The target is the bacterial cell division protein ZapA.

Target sequence: MRSFNLKILGTEVSFKSEADHDTVERAKTLVEERYETLYSPGMPISKEKLLTFLVLGLADDYLQTAEKLQALEERLQRLTMRVEGCTEDPAAPQE

Starting antibody Fv, numbered sequentially along each chain: VH: QVQLQQSGPGLVKPSQTLSLTCAISGDSISSSGALWNWIRQSPSRGLEWLGRILYLERWFNDYALSVKSRITINPDTSKNQFSLQLNSVTPEDTAVYYCARLEWREDSASIIWGQGTLVTVSS VL: DIQMTQSPSSLSASVGDRVTITCRASQTVDKLLAWYQQKPGKAPKLLIYAASSLQSGVPSRFSGSGSGTDFTLTISSLQPEDFATYYCQQLYDGGTFGQGTKVEIK

Structure prediction before any mutation:
Amino acid sequence: MRSFNLKILGTEVSFKSEADHDTVERAKTLVEERYETLYSPGMPISKEKLLTFLVLGLADDYLQTAEKLQALEERLQRLTMRVEGCTEDPAAPQE
Amino acid sequence: QVQLQQSGPGLVKPSQTLSLTCAISGDSISSSGALWNWIRQSPSRGLEWLGRILYLERWFNDYALSVKSRITINPDTSKNQFSLQLNSVTPEDTAVYYCARLEWREDSASIIWGQGTLVTVSS
Amino acid sequence: DIQMTQSPSSLSASVGDRVTITCRASQTVDKLLAWYQQKPGKAPKLLIYAASSLQSGVPSRFSGSGSGTDFTLTISSLQPEDFATYYCQQLYDGGTFGQGTKVEIK
Repeated sequence: MRSFNLKILGTEVSFKSEADHDTVERAKTLVEERYETLYSPGMPISKEKLLTFLVLGLADDYLQTAEKLQALEERLQRLTMRVEGCTEDPAAPQE
Repeated sequence: QVQLQQSGPGLVKPSQTLSLTCAISGDSISSSGALWNWIRQSPSRGLEWLGRILYLERWFNDYALSVKSRITINPDTSKNQFSLQLNSVTPEDTAVYYCARLEWREDSASIIWGQGTLVTVSS
Repeated sequence: DIQMTQSPSSLSASVGDRVTITCRASQTVDKLLAWYQQKPGKAPKLLIYAASSLQSGVPSRFSGSGSGTDFTLTISSLQPEDFATYYCQQLYDGGTFGQGTKVEIK
């Protein structure tokens, strides 16, 4: 467990994580860059509302990426079974 | 020059659905920073904000709590329009309805109004 | 929803008077507040945005002030064309309007 102290979107946060510093810094950068895409100075929307939109957008991206990863894993498993079928490997997945 | 043109029926019976359309010329409905609003006005209530939509990588909406259970505002990007649907209307929904494009920047602002549509809810 | 309360609901004033209209929010709206002028039969006209920024084309006798929950629209010297109804609108969460302030002659 590592301890982290960050300033992100103008807010101080502290937490513990198994992640390394590079992973946490990349996550911070992603969040801040995404926020700059939504935020326009003088825009008549509260920071709370913009952060809600940011969270929803990141959640949507996560769900889409997870779905694509699962599809890729299934395709790789199918390809592995074809290669191992030539050698009749009983460790190959049933599907 | 951005212009908003409203259309829709001016008379609706109680319990039916009020439907209005706002056509946009001179701008895209997906324009960054634009808030697309429906606002109504009656002598008893004054100006009443009903809701808005905006495009920030995806469509978001905000509805006034007073109508949240009955209102839907939809974009139609292919026709460059947005609509208002208000279900289960009563005579208290009688008002002049406006669509409006609102945009604030750091050093400027604009609001463009539709021409207004008087909608009467009466049996 | 954030409620916006305007005061007064109406007032009578003479040309040249200094007029002050207030708007109070039920919770903070930071500086996300606009003031509008409306004359009968017309859509509202934006006067002030971001609490204190004067809209292009609006006379400098109009000014706005405030932040958080308490806001003021001031007309330093009332002109004949300023007799109208004035509304505030918060944009912090949604876009709630105040109930309006009618400014009448005399």

Every complex here is modeled, and every binding outcome is predicted rather than measured.

## Mutant 1

Is a mutant with heavy-chain G to S at position 33 and E to T at 57, plus light-chain L to Y at 32, predicted to bind more tightly or loosely than the starting design?

Prediction: Far more loosely.

Originally, heavy-chain G33 grazes target M43, heavy-chain E57 forms a salt bridge with target R34, and light-chain L32 lies against the target's P44–S46 loop segment. The mutant cannot be placed reliably, so lost charge and added bulk are only suspects. The starting sequence remains the working design.

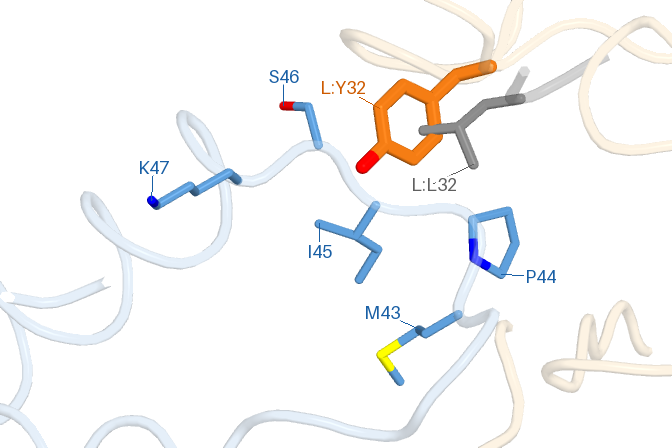
Light-chain L32Y near target P44, I45 and S46, with the old side chain gray, the new one orange and target residues blue. In every panel, a dashed line is a polar contact in that particular model; the discussion ignores those that don't recur across predictions.

## Mutant 2

Do heavy-chain R to S at position 58 and E to L at 106, with light-chain Y to R at 92, reduce predicted binding?

Prediction: Yes, sharply.

In the working design, heavy-chain R58 pairs with target D60, while heavy-chain E106 and light-chain Y92 make backbone hydrogen bonds with target P41 and S46, respectively. Serine cannot replace that salt bridge, but no dependable complex emerges to identify the cause.

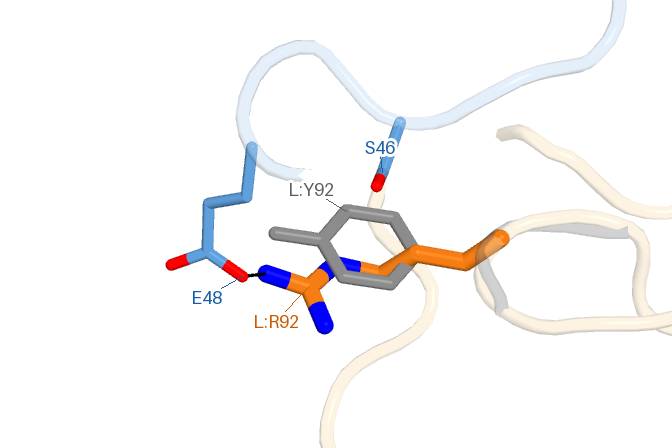
Light-chain Y92R near target S46 and E48.

## Mutant 3

What would you expect from heavy-chain L to Y at position 56 and E to K at 106, with light-chain L to N at 91?

Prediction: Expect much weaker binding.

Heavy-chain L56 rests on target M43 and F53, heavy-chain E106 on target P41, and light-chain L91 on target P44. Replacing both leucines with more polar residues may spoil these nonpolar contacts, though the mutant's position is too uncertain to tell.

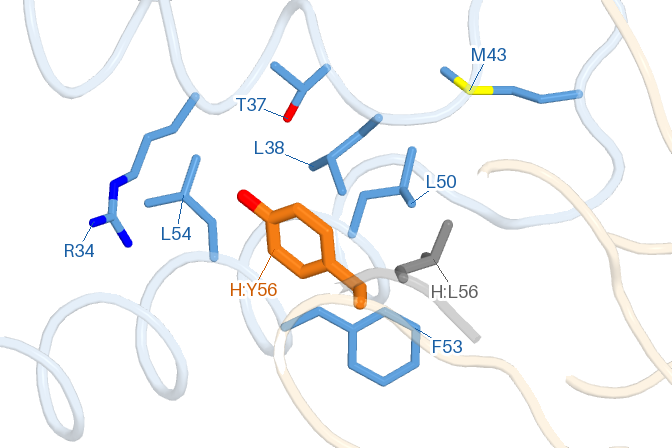
Heavy-chain L56Y near target L38, M43 and F53.

## Mutant 4

In what direction, if any, would heavy-chain E to Q at position 57 and R to K at 58 move predicted binding?

Prediction: It stays about where it is.

Heavy-chain Q57 gives up the salt bridge to target R34 and hydrogen-bonds to target T37 instead. Heavy-chain K58 lies against target G57 and pairs with both D60 and D61, where arginine paired only with D60. Gain and loss may cancel, and neither mutation is kept.

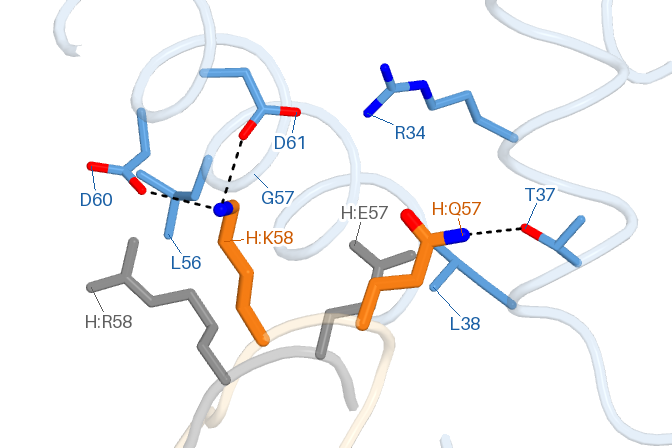
Heavy-chain E57Q and R58K near target R34, T37, D60 and D61.

## Mutant 5

With heavy-chain L to F at position 35 and R to K at 58, is predicted binding increased, decreased or unchanged?

Prediction: Increased.

At heavy-chain 35, in CDR-H1, leucine covers only target P44, whereas phenylalanine spreads across M43, P44 and I45. A broad ring plausibly suits this nonpolar loop. Heavy-chain K58 again engages target D60 and D61. Neither mutation is tested alone, and both enter the working design.

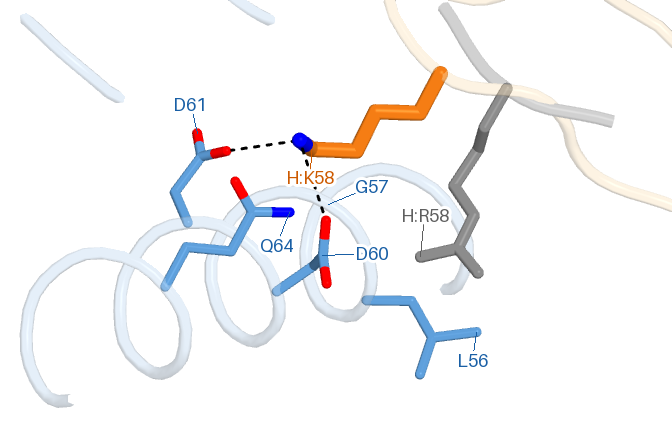
Heavy-chain R58K near target G57, D60 and D61.

## Mutant 6

Do heavy-chain F to I at position 35 and F to L at 60, with light-chain L to M at 32, make a tighter or looser predicted binder?

Prediction: Looser.

Heavy-chain I35 retreats to target P44 alone, and heavy-chain L60 keeps target F53 but loses target L56. Light-chain M32 preserves leucine's contacts, while heavy-chain K58 loses its bridge to target D61. The smaller side chains probably cover less of the target than the rings do.

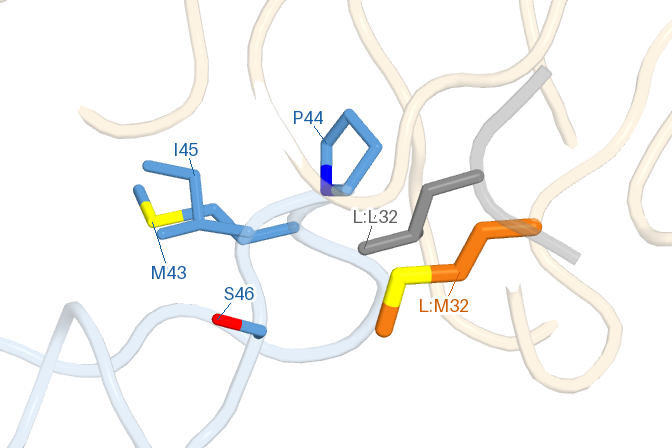
Light-chain L32M near target P44 and I45.

## Mutant 7

Does heavy-chain L to G at position 56, together with light-chain L to W at 91, reduce predicted binding?

Prediction: Yes, it reduces it.

Heavy-chain L56 sits against target L38 and F53, while glycine only brushes L38. Light-chain W91 keeps target P44 and adds a backbone hydrogen bond with I45, but heavy-chain E106 loses its hold on target P41. The bulky tryptophan may shift how the loop sits, although either mutation could be responsible.

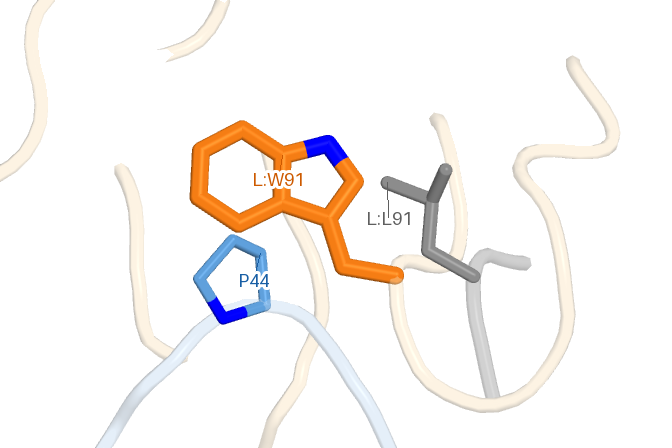
Light-chain L91W beside target P44.

## Mutant 8

What would you expect from heavy-chain F to M at position 35 and W to L at 104?

Prediction: Expect far weaker binding.

Heavy-chain F35 and W104 both press on target P44, and the mutant has no credible binding arrangement. Aromatic faces stack well against proline, so removing both may dismantle its pocket.

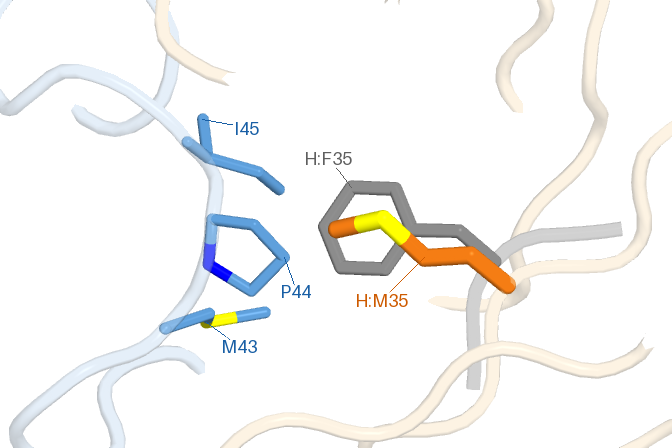
Heavy-chain F35M near target M43, P44 and I45.

## Mutant 9

Which way, if at all, would heavy-chain E to F at position 57 and F to I at 60, with light-chain Y to F at 92, move predicted binding?

Prediction: Steeply downward.

Heavy-chain E57 bonds with target R34 and T37, heavy-chain F60 covers target F53 and L56, and light-chain Y92 holds target S46. The heavy-chain mutations remove polar bonding and a ring, which could matter, but the model settles on no trustworthy complex.

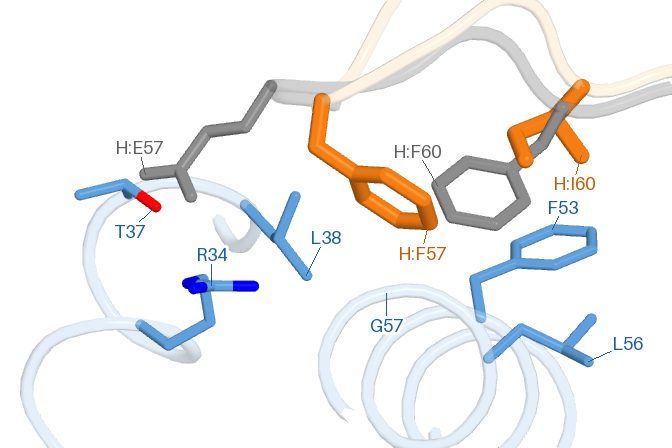
Heavy-chain E57F and F60I near target R34, T37, F53 and L56.

## Mutant 10

How would you classify the predicted effect on binding of light-chain L to Y at position 91 and Y to N at 92?

Prediction: Greatly decreased.

These CDR-L3 neighbors meet target P44 and S46, respectively. Tyrosine may crowd the proline, and asparagine offers less packing surface, but the mutant's contacts cannot be read with confidence.

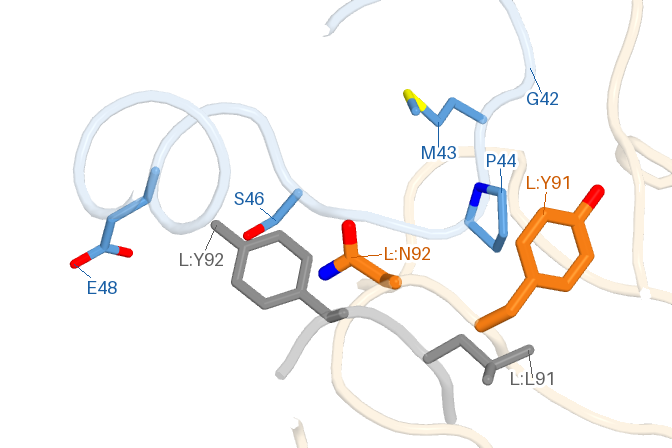
Light-chain L91Y and Y92N near target P44 and S46.

## Mutant 11

Is a mutant with heavy-chain L to V at position 54 and L to D at 56, plus light-chain L to M at 91, a tighter or looser predicted binder?

Prediction: Much looser.

Shortening heavy-chain 54 leaves only glancing contact with target F53. Heavy-chain D56 also loses F53 and puts a charge against target T37 and L38, while light-chain M91 still meets target P44. Thinner packing and a charge on a nonpolar patch are plausible costs.

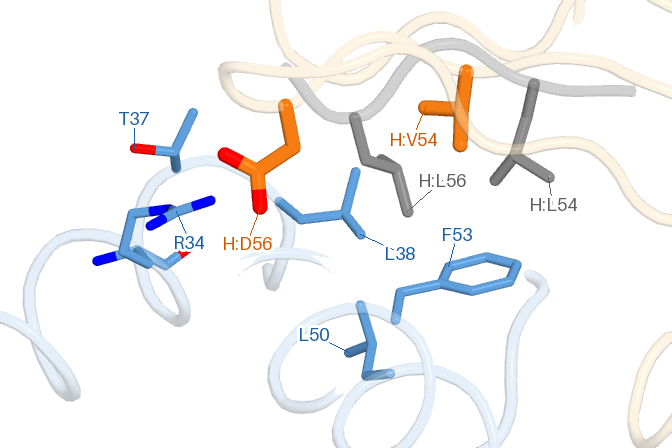
Heavy-chain L54V and L56D near target T37, L38 and F53.

## Mutant 12

Do heavy-chain L to V at position 102 and E to I at 106, with light-chain Y to F at 92, reduce predicted binding?

Prediction: No, binding roughly holds.

Heavy-chain V102 largely withdraws from target P44. Heavy-chain I106 and light-chain F92 keep their predecessors' packing and backbone bonds with target P41 and S46, suggesting that the glutamate's charge and tyrosine's hydroxyl are dispensable. The working design is unchanged.

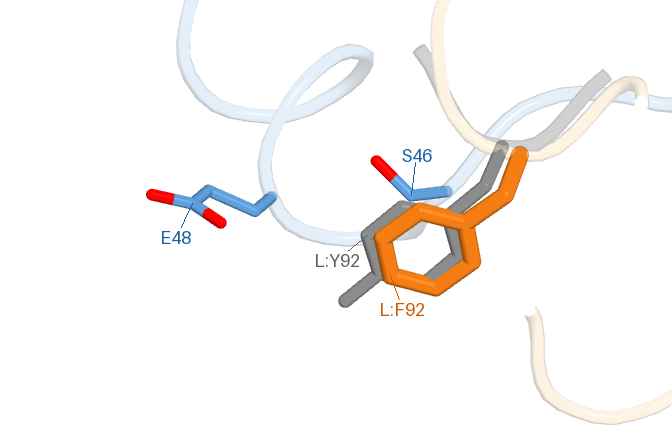
Light-chain Y92F near target S46 and E48.

## Mutant 13

What would you expect from heavy-chain L to Y at position 56 and L to F at 102?

Prediction: Expect weaker binding.

Heavy-chain Y56 hydrogen-bonds to target T37 and the R34 backbone but leaves F53, and heavy-chain F102 loses target P44. Heavy-chain E57 also ends up near target D61. Lost packing and repulsion between these acids may outweigh the new bonds.

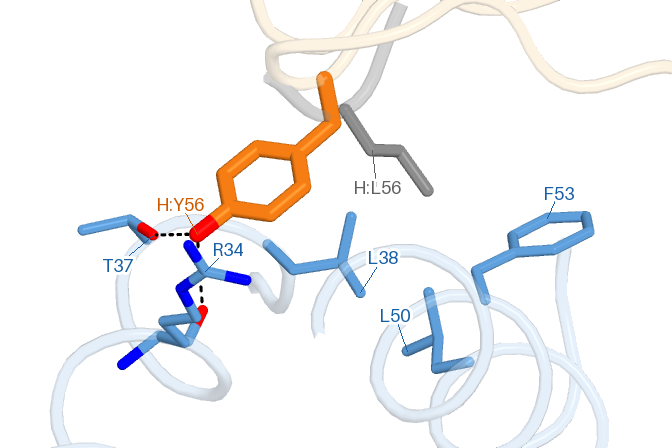
Heavy-chain L56Y near target R34, T37, L38 and F53.

## Mutant 14

In what direction, if any, would heavy-chain S to Q at position 32 and L to G at 56, with light-chain Y to H at 92, move predicted binding?

Prediction: Upward.

Heavy-chain S32 has no lasting contact, but the longer glutamine hydrogen-bonds to the target backbone at E36 and Y39. Heavy-chain G56 trades packing for a backbone bond to target T37, and heavy-chain R52 and F60 pick up target P44 and L38, respectively. Light-chain H92 preserves the hold on target S46.

The same glycine appears in the predicted weaker mutant 7, so its value may depend on its companions. All three mutations join the working design and share the credit.

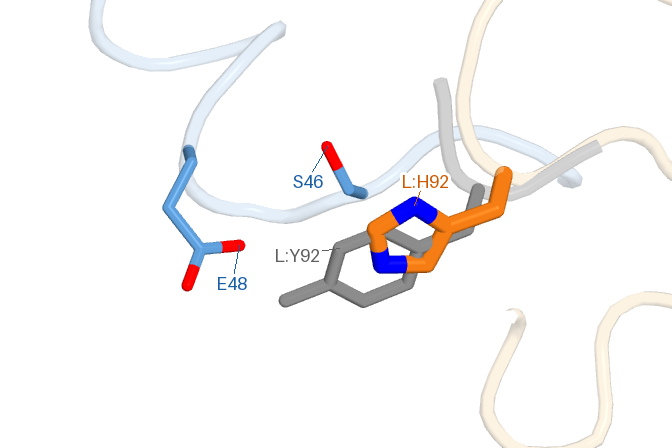
Light-chain Y92H near target S46 and E48.

## Mutant 15

With heavy-chain R to L at position 52 and F to M at 60, is predicted binding increased, decreased or unchanged?

Prediction: Decreased.

Leucine at heavy-chain 52 cannot donate arginine's hydrogen bond to the target P44 backbone. Heavy-chain M60 keeps target F53 but loses L38 and G57, and heavy-chain G56 lets go of target T37. Both mutations plausibly contribute.

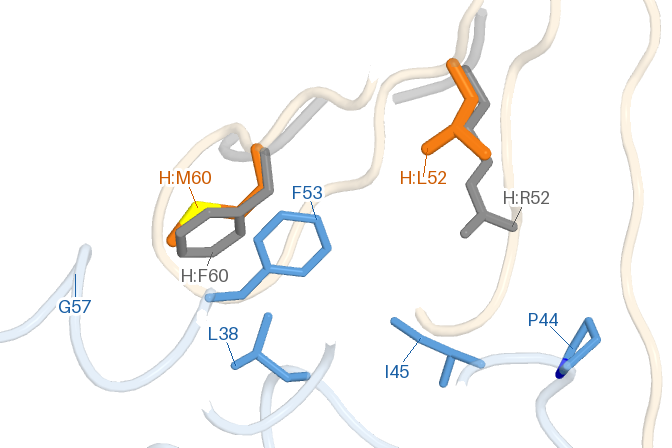
Heavy-chain R52L and F60M near target L38, P44, F53 and G57.

## Mutant 16

Do light-chain L to F at position 91 and H to Q at 92 make a tighter or looser predicted binder?

Prediction: Looser.

Light-chain F91 still meets target P44, but light-chain L32 no longer does. Light-chain Q92 retains a hydrogen bond to target S46 while losing the packing and backbone-to-backbone bond. A ring may support that geometry better, though the two mutations are not separated.

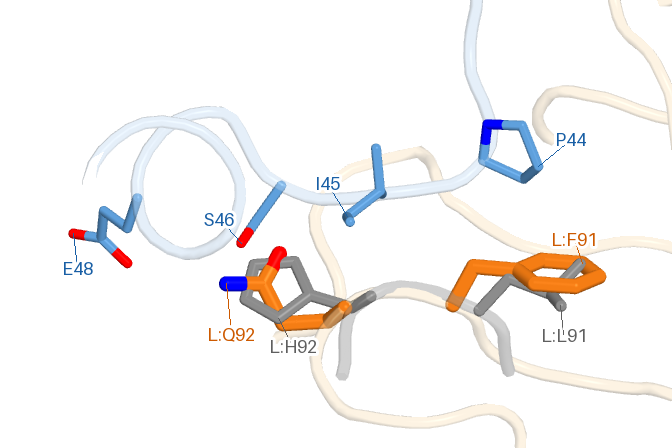
Light-chain L91F and H92Q near target P44 and S46.

## What the predictions favor

The best design is mutant 14, carrying heavy-chain Q32, F35, G56 and K58 and light-chain H92. It is predicted to bind far better than the start, with moderate confidence in the modeled interface.

Final sequence: VH: QVQLQQSGPGLVKPSQTLSLTCAISGDSISSQGAFWNWIRQSPSRGLEWLGRILYGEKWFNDYALSVKSRITINPDTSKNQFSLQLNSVTPEDTAVYYCARLEWREDSASIIWGQGTLVTVSS VL: DIQMTQSPSSLSASVGDRVTITCRASQTVDKLLAWYQQKPGKAPKLLIYAASSLQSGVPSRFSGSGSGTDFTLTISSLQPEDFATYYCQQLHDGGTFGQGTKVEIK

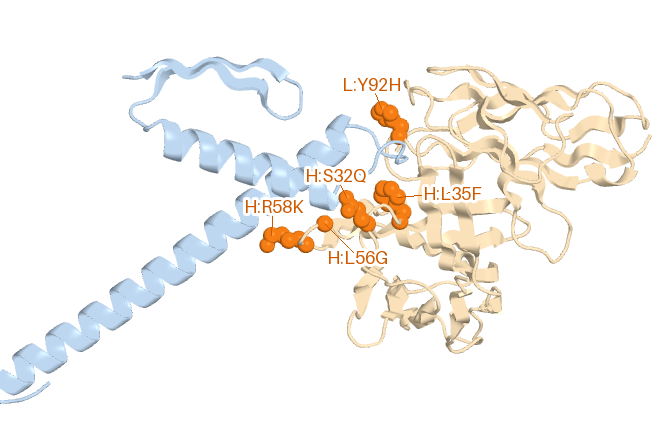
The final complex, with the target pale blue, the binder pale orange and side chains that differ from the start as orange spheres.

The predictions favor enclosing the target loop around P44 with aromatic heavy-chain F35 and W104 and leucines at light-chain 32 and 91. The loop's backbone takes hydrogen bonds from heavy-chain R52 and the backbones of heavy-chain 106 and light-chain 92, where a ring-bearing residue seems preferred.

On the target's helices, L38 and F53 favor nonpolar heavy-chain L54 and F60. Target D60 and D61 pair with a positive residue at heavy-chain 58, and target K49 with acidic heavy-chain D62 and light-chain D93. Glutamine at heavy-chain 32 and glycine at 56 add hydrogen bonds around target E36 to Y39.

Because mutations always come in groups, the cautions are inferences: avoid removing the heavy-chain aromatic rings, shortening heavy-chain L54, putting an acid or a bulky ring at heavy-chain 56, or replacing light-chain L91.